# Minibinder mutations against a PadR-like transcriptional regulator

The target was a PadR-like family transcriptional regulator from Roseobacteraceae.

Target sequence: MRISGRPLEILLFLSNFPQESFAGYSLSKSLGISSGTLYPLLVKLEEAGLLDSQWEDGDPQELGRPRRRYYKVNGQGIAALNEKMRSIHPQFEPVVTGDPVINSVLGAK

Starting binder: QISPYIRHRIEFLVKGAEKSTDAKEHRELVEVLEVALKVFPNYPGLAEKVKAFKAKLPILERIDRANQ

Folding the sequences together gives this model.
């Protein structure tokens, strides 16, 4: 999958919050990307192994609405961003942080 | 609310675009910086820097064509 345009917007946003999961509607609002454009991209990014998703726990009747699907960047998604940077500028060195998701890419080798 | 990880990425791209003399490399840097600006529109100084980098691109493209 090519990491540019809308896919890159999604990965950049999620990587700013690597510990957080977002419902699709929240991503649509935050990024200004319509649902009709966003959801197919989320599917493709997850199929590429760059995002994880899970359904919200709980009974829809208790929630008062359908369950939502939540998305989060994973270590492969972070690695894909690092690879994008190196493809443009080969001396890119990712920074070590206190974030376990970002650091898992560095430690996973 | 910009994480250190994202700040590092943006600053790396900005430094690359400041030094870039290859038209293809410069275009790729600008494309990623434009996306970063769209996601983080209030990133300090980024909008002005992207505008300047975009203005440089036609000049680099003319130089690149002349050297081919």
């Amino acid at each position: 999958m090519r990491i540019s345009g809308r896919p890159l917007e999604i990965l950049l946003f999620l990587s700013n919050f690597p510990q957080e999961s977002f419902a699709g509607y929240s991503l649509s609002k935050s990024l200004g990307i319509s649902s009709g454009t966003l959801y197919p991209l989320l599917v493709k990014l997850e199929e590429a192994g760059l995002l994880d998703s899970q359904w919200e726990d709980g009974d829809p009747q208790e929630l008062g609405r359908p369950r939502r699907r939540y998305y989060k960047v994973n270590g492969q998604g972070i690695a894909a961003l690092n690879e994008k940077m190196r493809s443009i500028h080969p001396q890119f060195e990712p920074v070590v942080t206190g974030d376990p998701v970002i650091n898992s890419v560095l430690g996973a080798k | 609310q910009i994480s250190p990880y994202i700040r590092h990425r943006i600053e790396f791209l900005v430094k690359g675009a400041e030094k870039s003399t290859d038209a293809k490399e410069h275009r790729e840097l600008v494309e990623v910086l434009e996306v970063a600006l769209k996601v983080f529109p209030n990133y300090p100084g980024l909008a002005e820097k992207v505008k300047a980098f975009k203005a440089k691109l036609p000049i680099l493209e003319r130089i690149d064509r002349a050297n081919q």

All structures and binding outcomes described here were computed, not measured.

## V35N and A36E

In binder helix 2, V35 packed against target L8 and E9, while A36 grazed target L12. The double mutant was a far poorer predicted binder than the start. N35 kept the same partners and E36 pressed against target L12, suggesting a cost for burying polar groups against leucines.

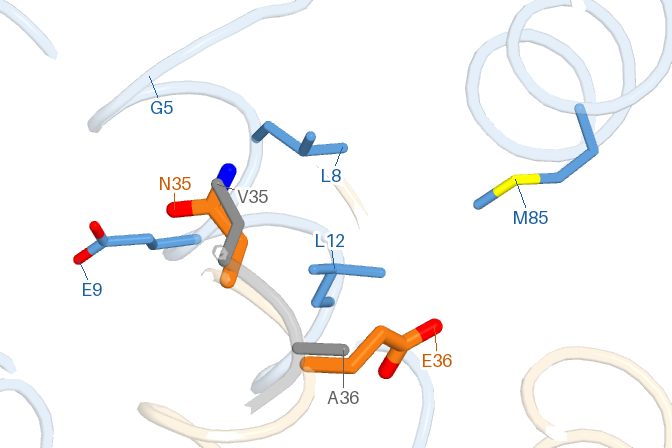
V35N and A36E near target L8, E9 and L12, with old side chains gray, new ones orange and target residues blue. Throughout, dashed lines are the polar contacts of just the one model drawn; the text goes by what most predictions agree on, which may be fewer bonds.

## Q1R and E25H

The binder's Q1 backbone hydrogen-bonded to target N16, and E25 in helix 2 to target H89. Computed binding hardly moved, so the start remained the running best. R1 kept the backbone bond, which needs no particular side chain. H25 packed against target I88 and bonded to its backbone, perhaps offsetting the lost bond.

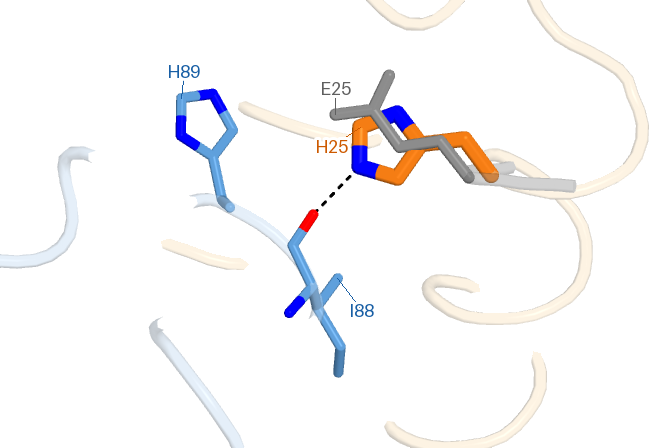
E25H beside target I88 and H89.

## F12S and V35Y

F12 in binder helix 1 lay against target M85, H89 and F92, and V35 against target L8 and E9. The calculation strongly disfavored this candidate and could not place it reliably. Lost aromatic packing or crowding by tyrosine could have been responsible.

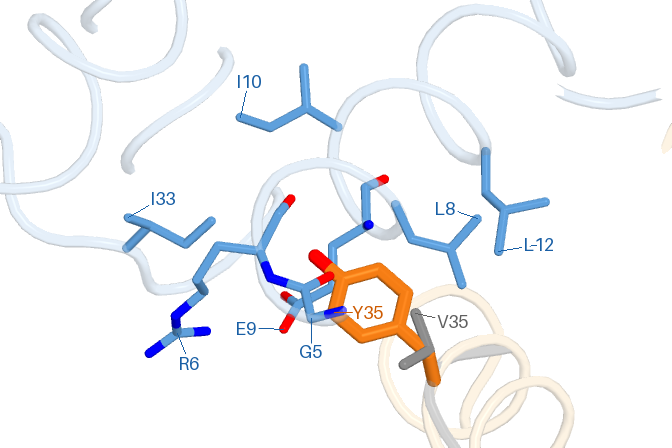
V35Y superimposed on the earlier pose, near target L8 and E9.

## G16Q and K38R

G16 in binder helix 1 scarcely reached target H89. K38 in helix 2 formed a salt bridge with target E9, close to the like-charged target R6. Computed binding went up, and this candidate became the running best. Q16 packed against and hydrogen-bonded to target H89, while R38 reproduced the lysine's contacts. The added contact may have helped, although neither mutation was tested alone.

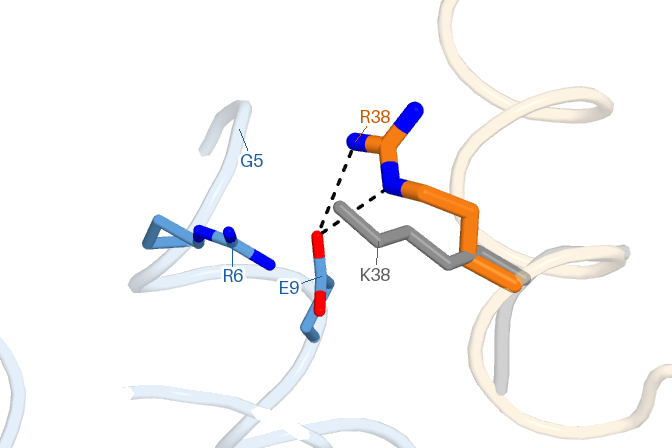
K38R with target G5, R6 and E9.

## E28G and F40L

Binder E28 in helix 2 brushed target S87 and I88, and the binder's loop residue F40 rested on target N16. The pair was predicted to be highly damaging, and no dependable binding mode emerged. Glycine may have destabilized the helix, or leucine may have replaced the ring poorly.

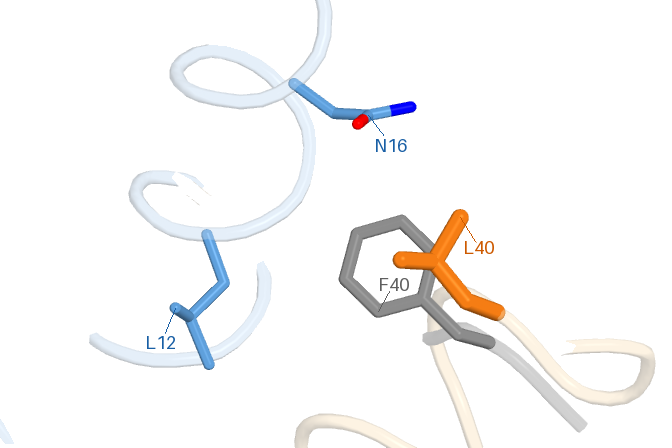
F40L near target L12 and N16.

## Y5L and L29F

Y5 in binder helix 1 sat among target S15, I78, L81 and I102, while L29 in helix 2 touched target I88. Computed binding fell sharply. F29 reached both I88 and H89 of the target, but L5 kept only a marginal contact with target I78. Vacating the tyrosine's site was a plausible cause, though the two effects were not separated.

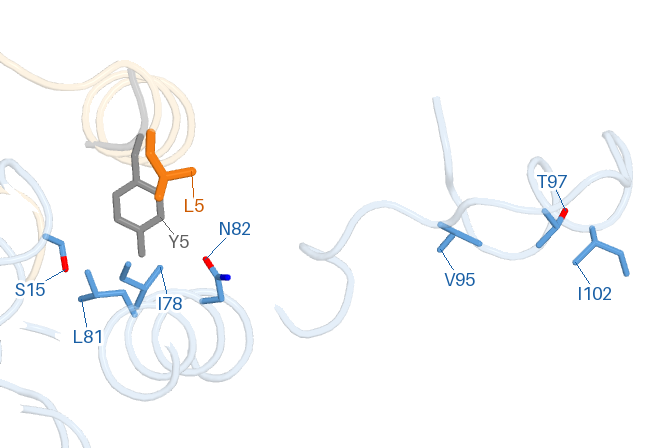
Y5L among target S15, I78, L81 and I102.

## Q16L and V32R

Binder Q16 hydrogen-bonded to target H89, and V32 in helix 2 packed against target L8 and I88. This candidate was a much poorer predicted binder, with an uncertain placement. Leucine could not supply the side-chain hydrogen bond, and arginine probably forced a bulky charge into a nonpolar site.

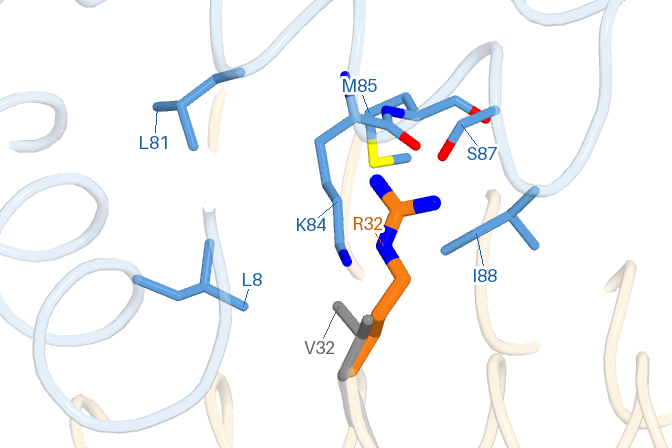
V32R overlaid on the earlier pose, near target L8, M85 and I88.

## V35D and A36Y

Binder V35 still contacted target L8 and E9, and A36 lay just within reach of target L12. The mutations were heavily disfavored by the calculation, which gave no trustworthy pose. Aspartate may have been repelled by target E9, and tyrosine may have lacked room.

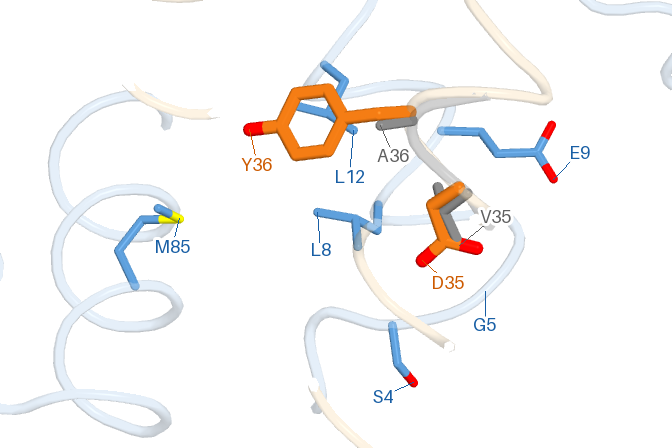
V35D and A36Y placed on the earlier pose, beside target L8, E9 and L12.

## H8N

H8 in binder helix 1 touched target F92 and V95 and hydrogen-bonded to the backbone of target E93. Asparagine was predicted to be advantageous and joined the running best. N8 itself made no persistent target contact. Elsewhere, binder Y5 gained a hydrogen bond to target N82 as binder R9 lost one, and binder V39 reached target L12, while some other packing disappeared. These shifts did not clearly explain the gain.

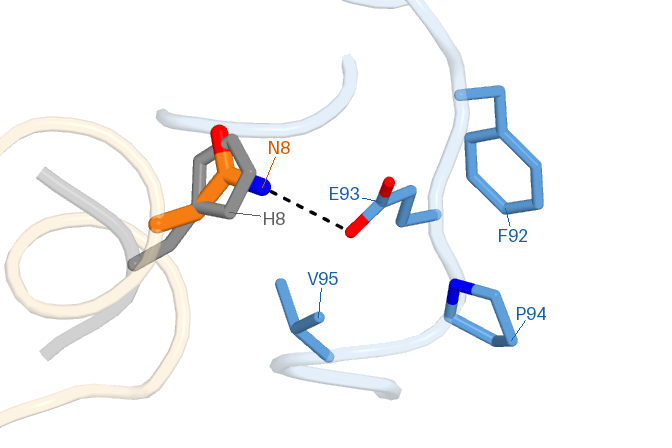
H8N alongside target F92, E93, P94 and V95.

## P4V and R38H

P4 in binder helix 1 had no lasting target contact, whereas binder R38 formed a salt bridge with target E9. Computed binding dropped steeply. V4 remained unengaged, and H38 made only a hydrogen bond to target E9. The cost could have come from losing the charge pair or a proline that shaped the start of the helix.

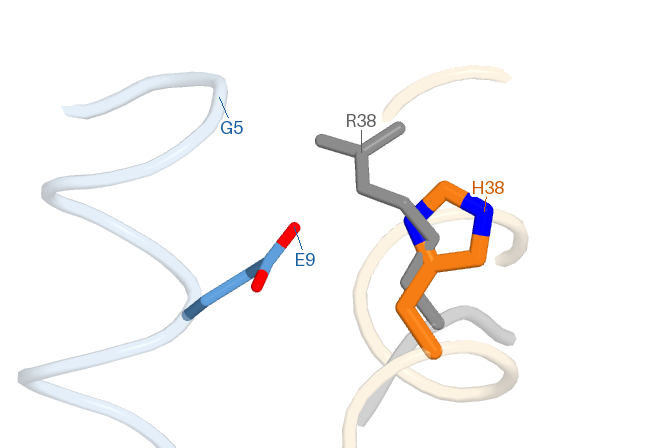
R38H beside target G5 and E9.

## F12Y and V14I

In the model of the running best, F12 only skimmed target M85 and S87, and V14, also in helix 1, had no regular target partner. The pair was predicted to be tolerated without benefit and was not retained. Y12 hydrogen-bonded to target H89 and packed against target F92, while I14 stayed uninvolved. The site apparently accepted another aromatic ring.

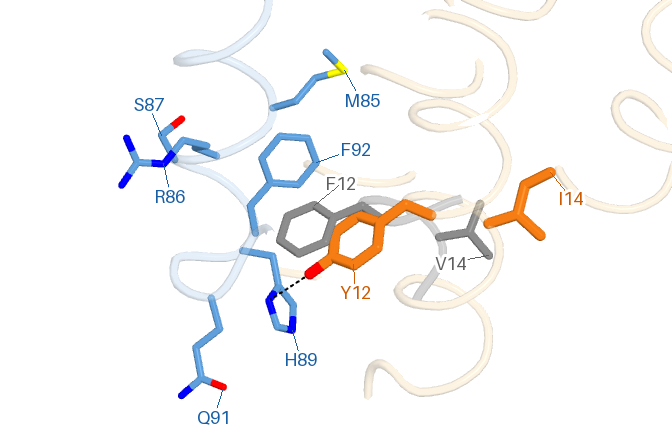
F12Y and V14I with target M85, H89 and F92.

## Q1H and R9I

Binder Q1 bonded through its backbone to target N16, and R9 in helix 1 packed only against target M85. This candidate was a better predicted binder and became the running best. H1 preserved the backbone bond, I9 contacted target L81, M85 and F92, and binder Y5 gained packing with target S15, I78 and L81. Isoleucine plausibly suited this nonpolar patch better, although its contribution was not isolated.

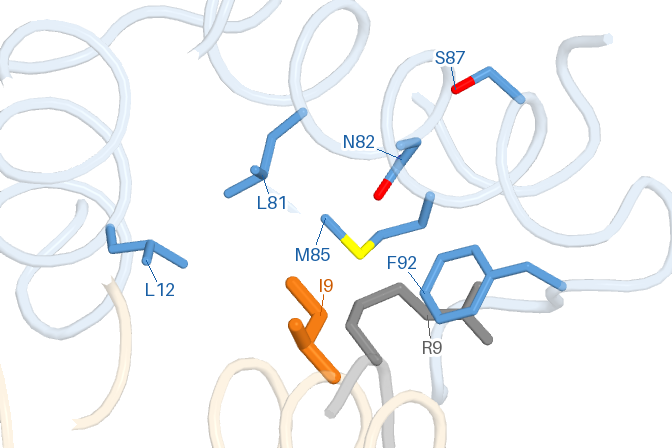
R9I among target L81, M85 and F92.

## S3N and R38Y

S3, in the binder's opening loop, packed against and hydrogen-bonded to target N16, while binder R38 paired with target E9. Computed binding stayed about level, and neither mutation was kept. N3 added bonds to the backbone of target S15 and N16. Y38 packed against target E9 and L31 and bonded to target R6 and the L31 backbone, possibly compensating for the salt bridge.

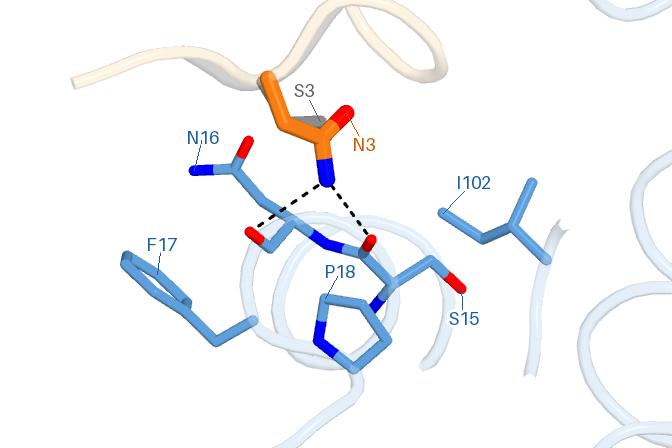
S3N next to target S15 and N16.

## R38F

Binder R38 retained its salt bridge to target E9, near the positive target R6. The calculation was indifferent to phenylalanine, so arginine stayed. F38 lay against target E9 and L31, suggesting that packing, perhaps with relief of repulsion, could replace the charge pair.

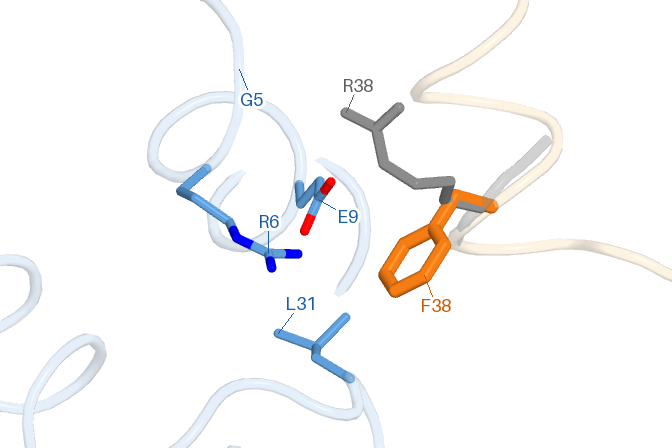
R38F with target R6, E9 and L31.

## N8I

In the current model, binder N8 touched target V95 and bonded to the backbone of target E93. Isoleucine gave a comparable predicted binder and was not adopted. I8 packed against target F92, P94 and V95, apparently an even trade for the hydrogen bond.

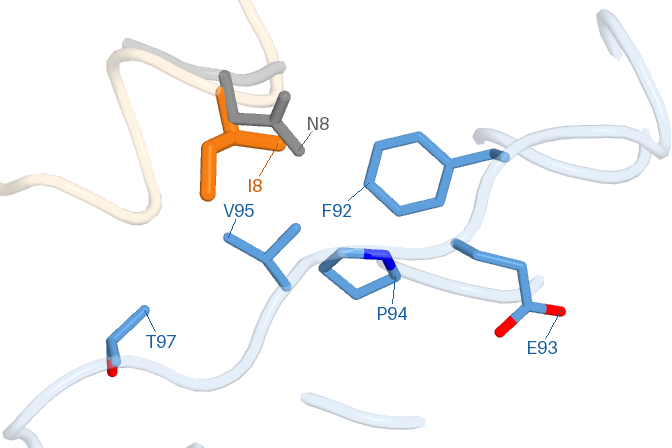
N8I near target F92, P94 and V95.

## A36K

Binder A36 made only glancing contact with target L12. Lysine was predicted to be severely damaging, and the complex could not be modelled with confidence. Together with the earlier glutamate and tyrosine candidates, this single mutation suggested that the position had little room for large side chains.

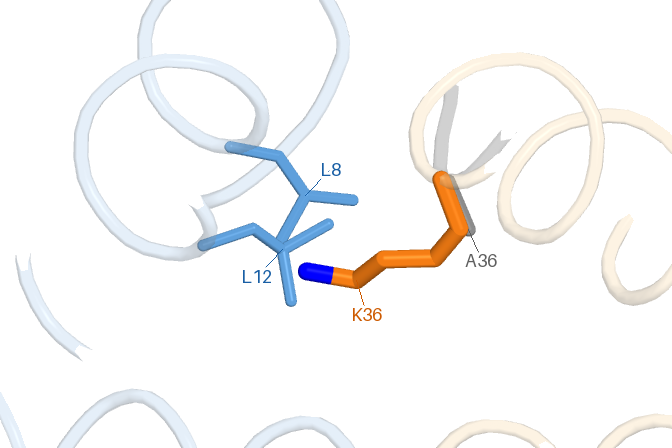
A36K superimposed on the earlier pose, beside target L8 and L12.

## F12W

Binder F12 now packed against target M85, I88, H89 and F92. Computed binding was essentially unchanged by tryptophan, and the running best stood. W12 kept these partners except target I88, which binder E28 contacted instead, again suggesting tolerance for different aromatic rings.

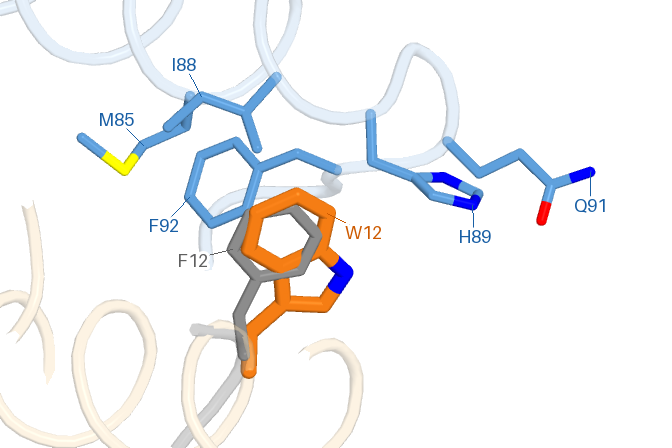
F12W among target M85, I88, H89 and F92.

## Final design and target preferences

The best design carried Q1H, H8N, R9I, G16Q and K38R. It was a far better predicted binder than the start, with a confidently modelled interface.

Final binder: HISPYIRNIIEFLVKQAEKSTDAKEHRELVEVLEVALRVFPNYPGLAEKVKAFKAKLPILERIDRANQ

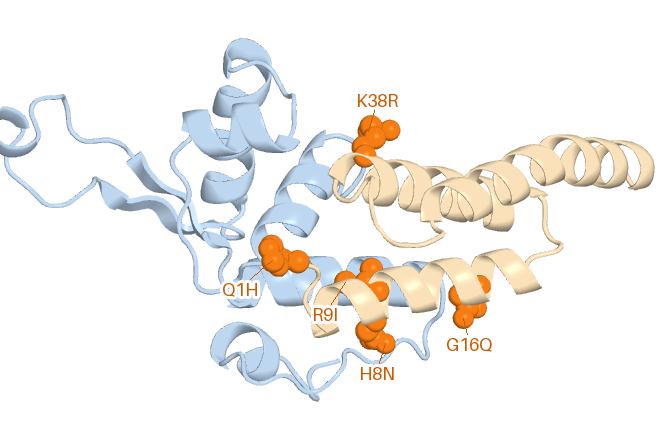
The final complex, with the target pale blue, the binder pale orange and side chains that differ from the start as orange spheres.

The predictions favored a largely nonpolar face spread over two binder helices. On helix 1, this meant tyrosine at position 5 against target I78, L81 and I102, isoleucine at 9 against target L81, M85 and F92, and an aromatic ring at 12 near target H89 and F92. On helix 2, it meant compact nonpolar residues at 32 and 35 against target L8, and alanine at 36. Binder I6, L13, L29, V39 and F40 completed the packing.

At the edges, the favored design had its opening loop hydrogen-bonded to target N16 and its Q16 against target H89. Binder position 8 fared better with asparagine than histidine and also accepted isoleucine. Position 38 accepted arginine paired with target E9, or a ring that reached target L31.

The calculations disfavored candidates that enlarged binder A36, put polar or charged groups at 32 or 35, removed the rings at 5 or 12, or combined E28G with F40L or P4V with R38H. Among these, only A36K was tested alone, so the other cautions rest on paired mutations.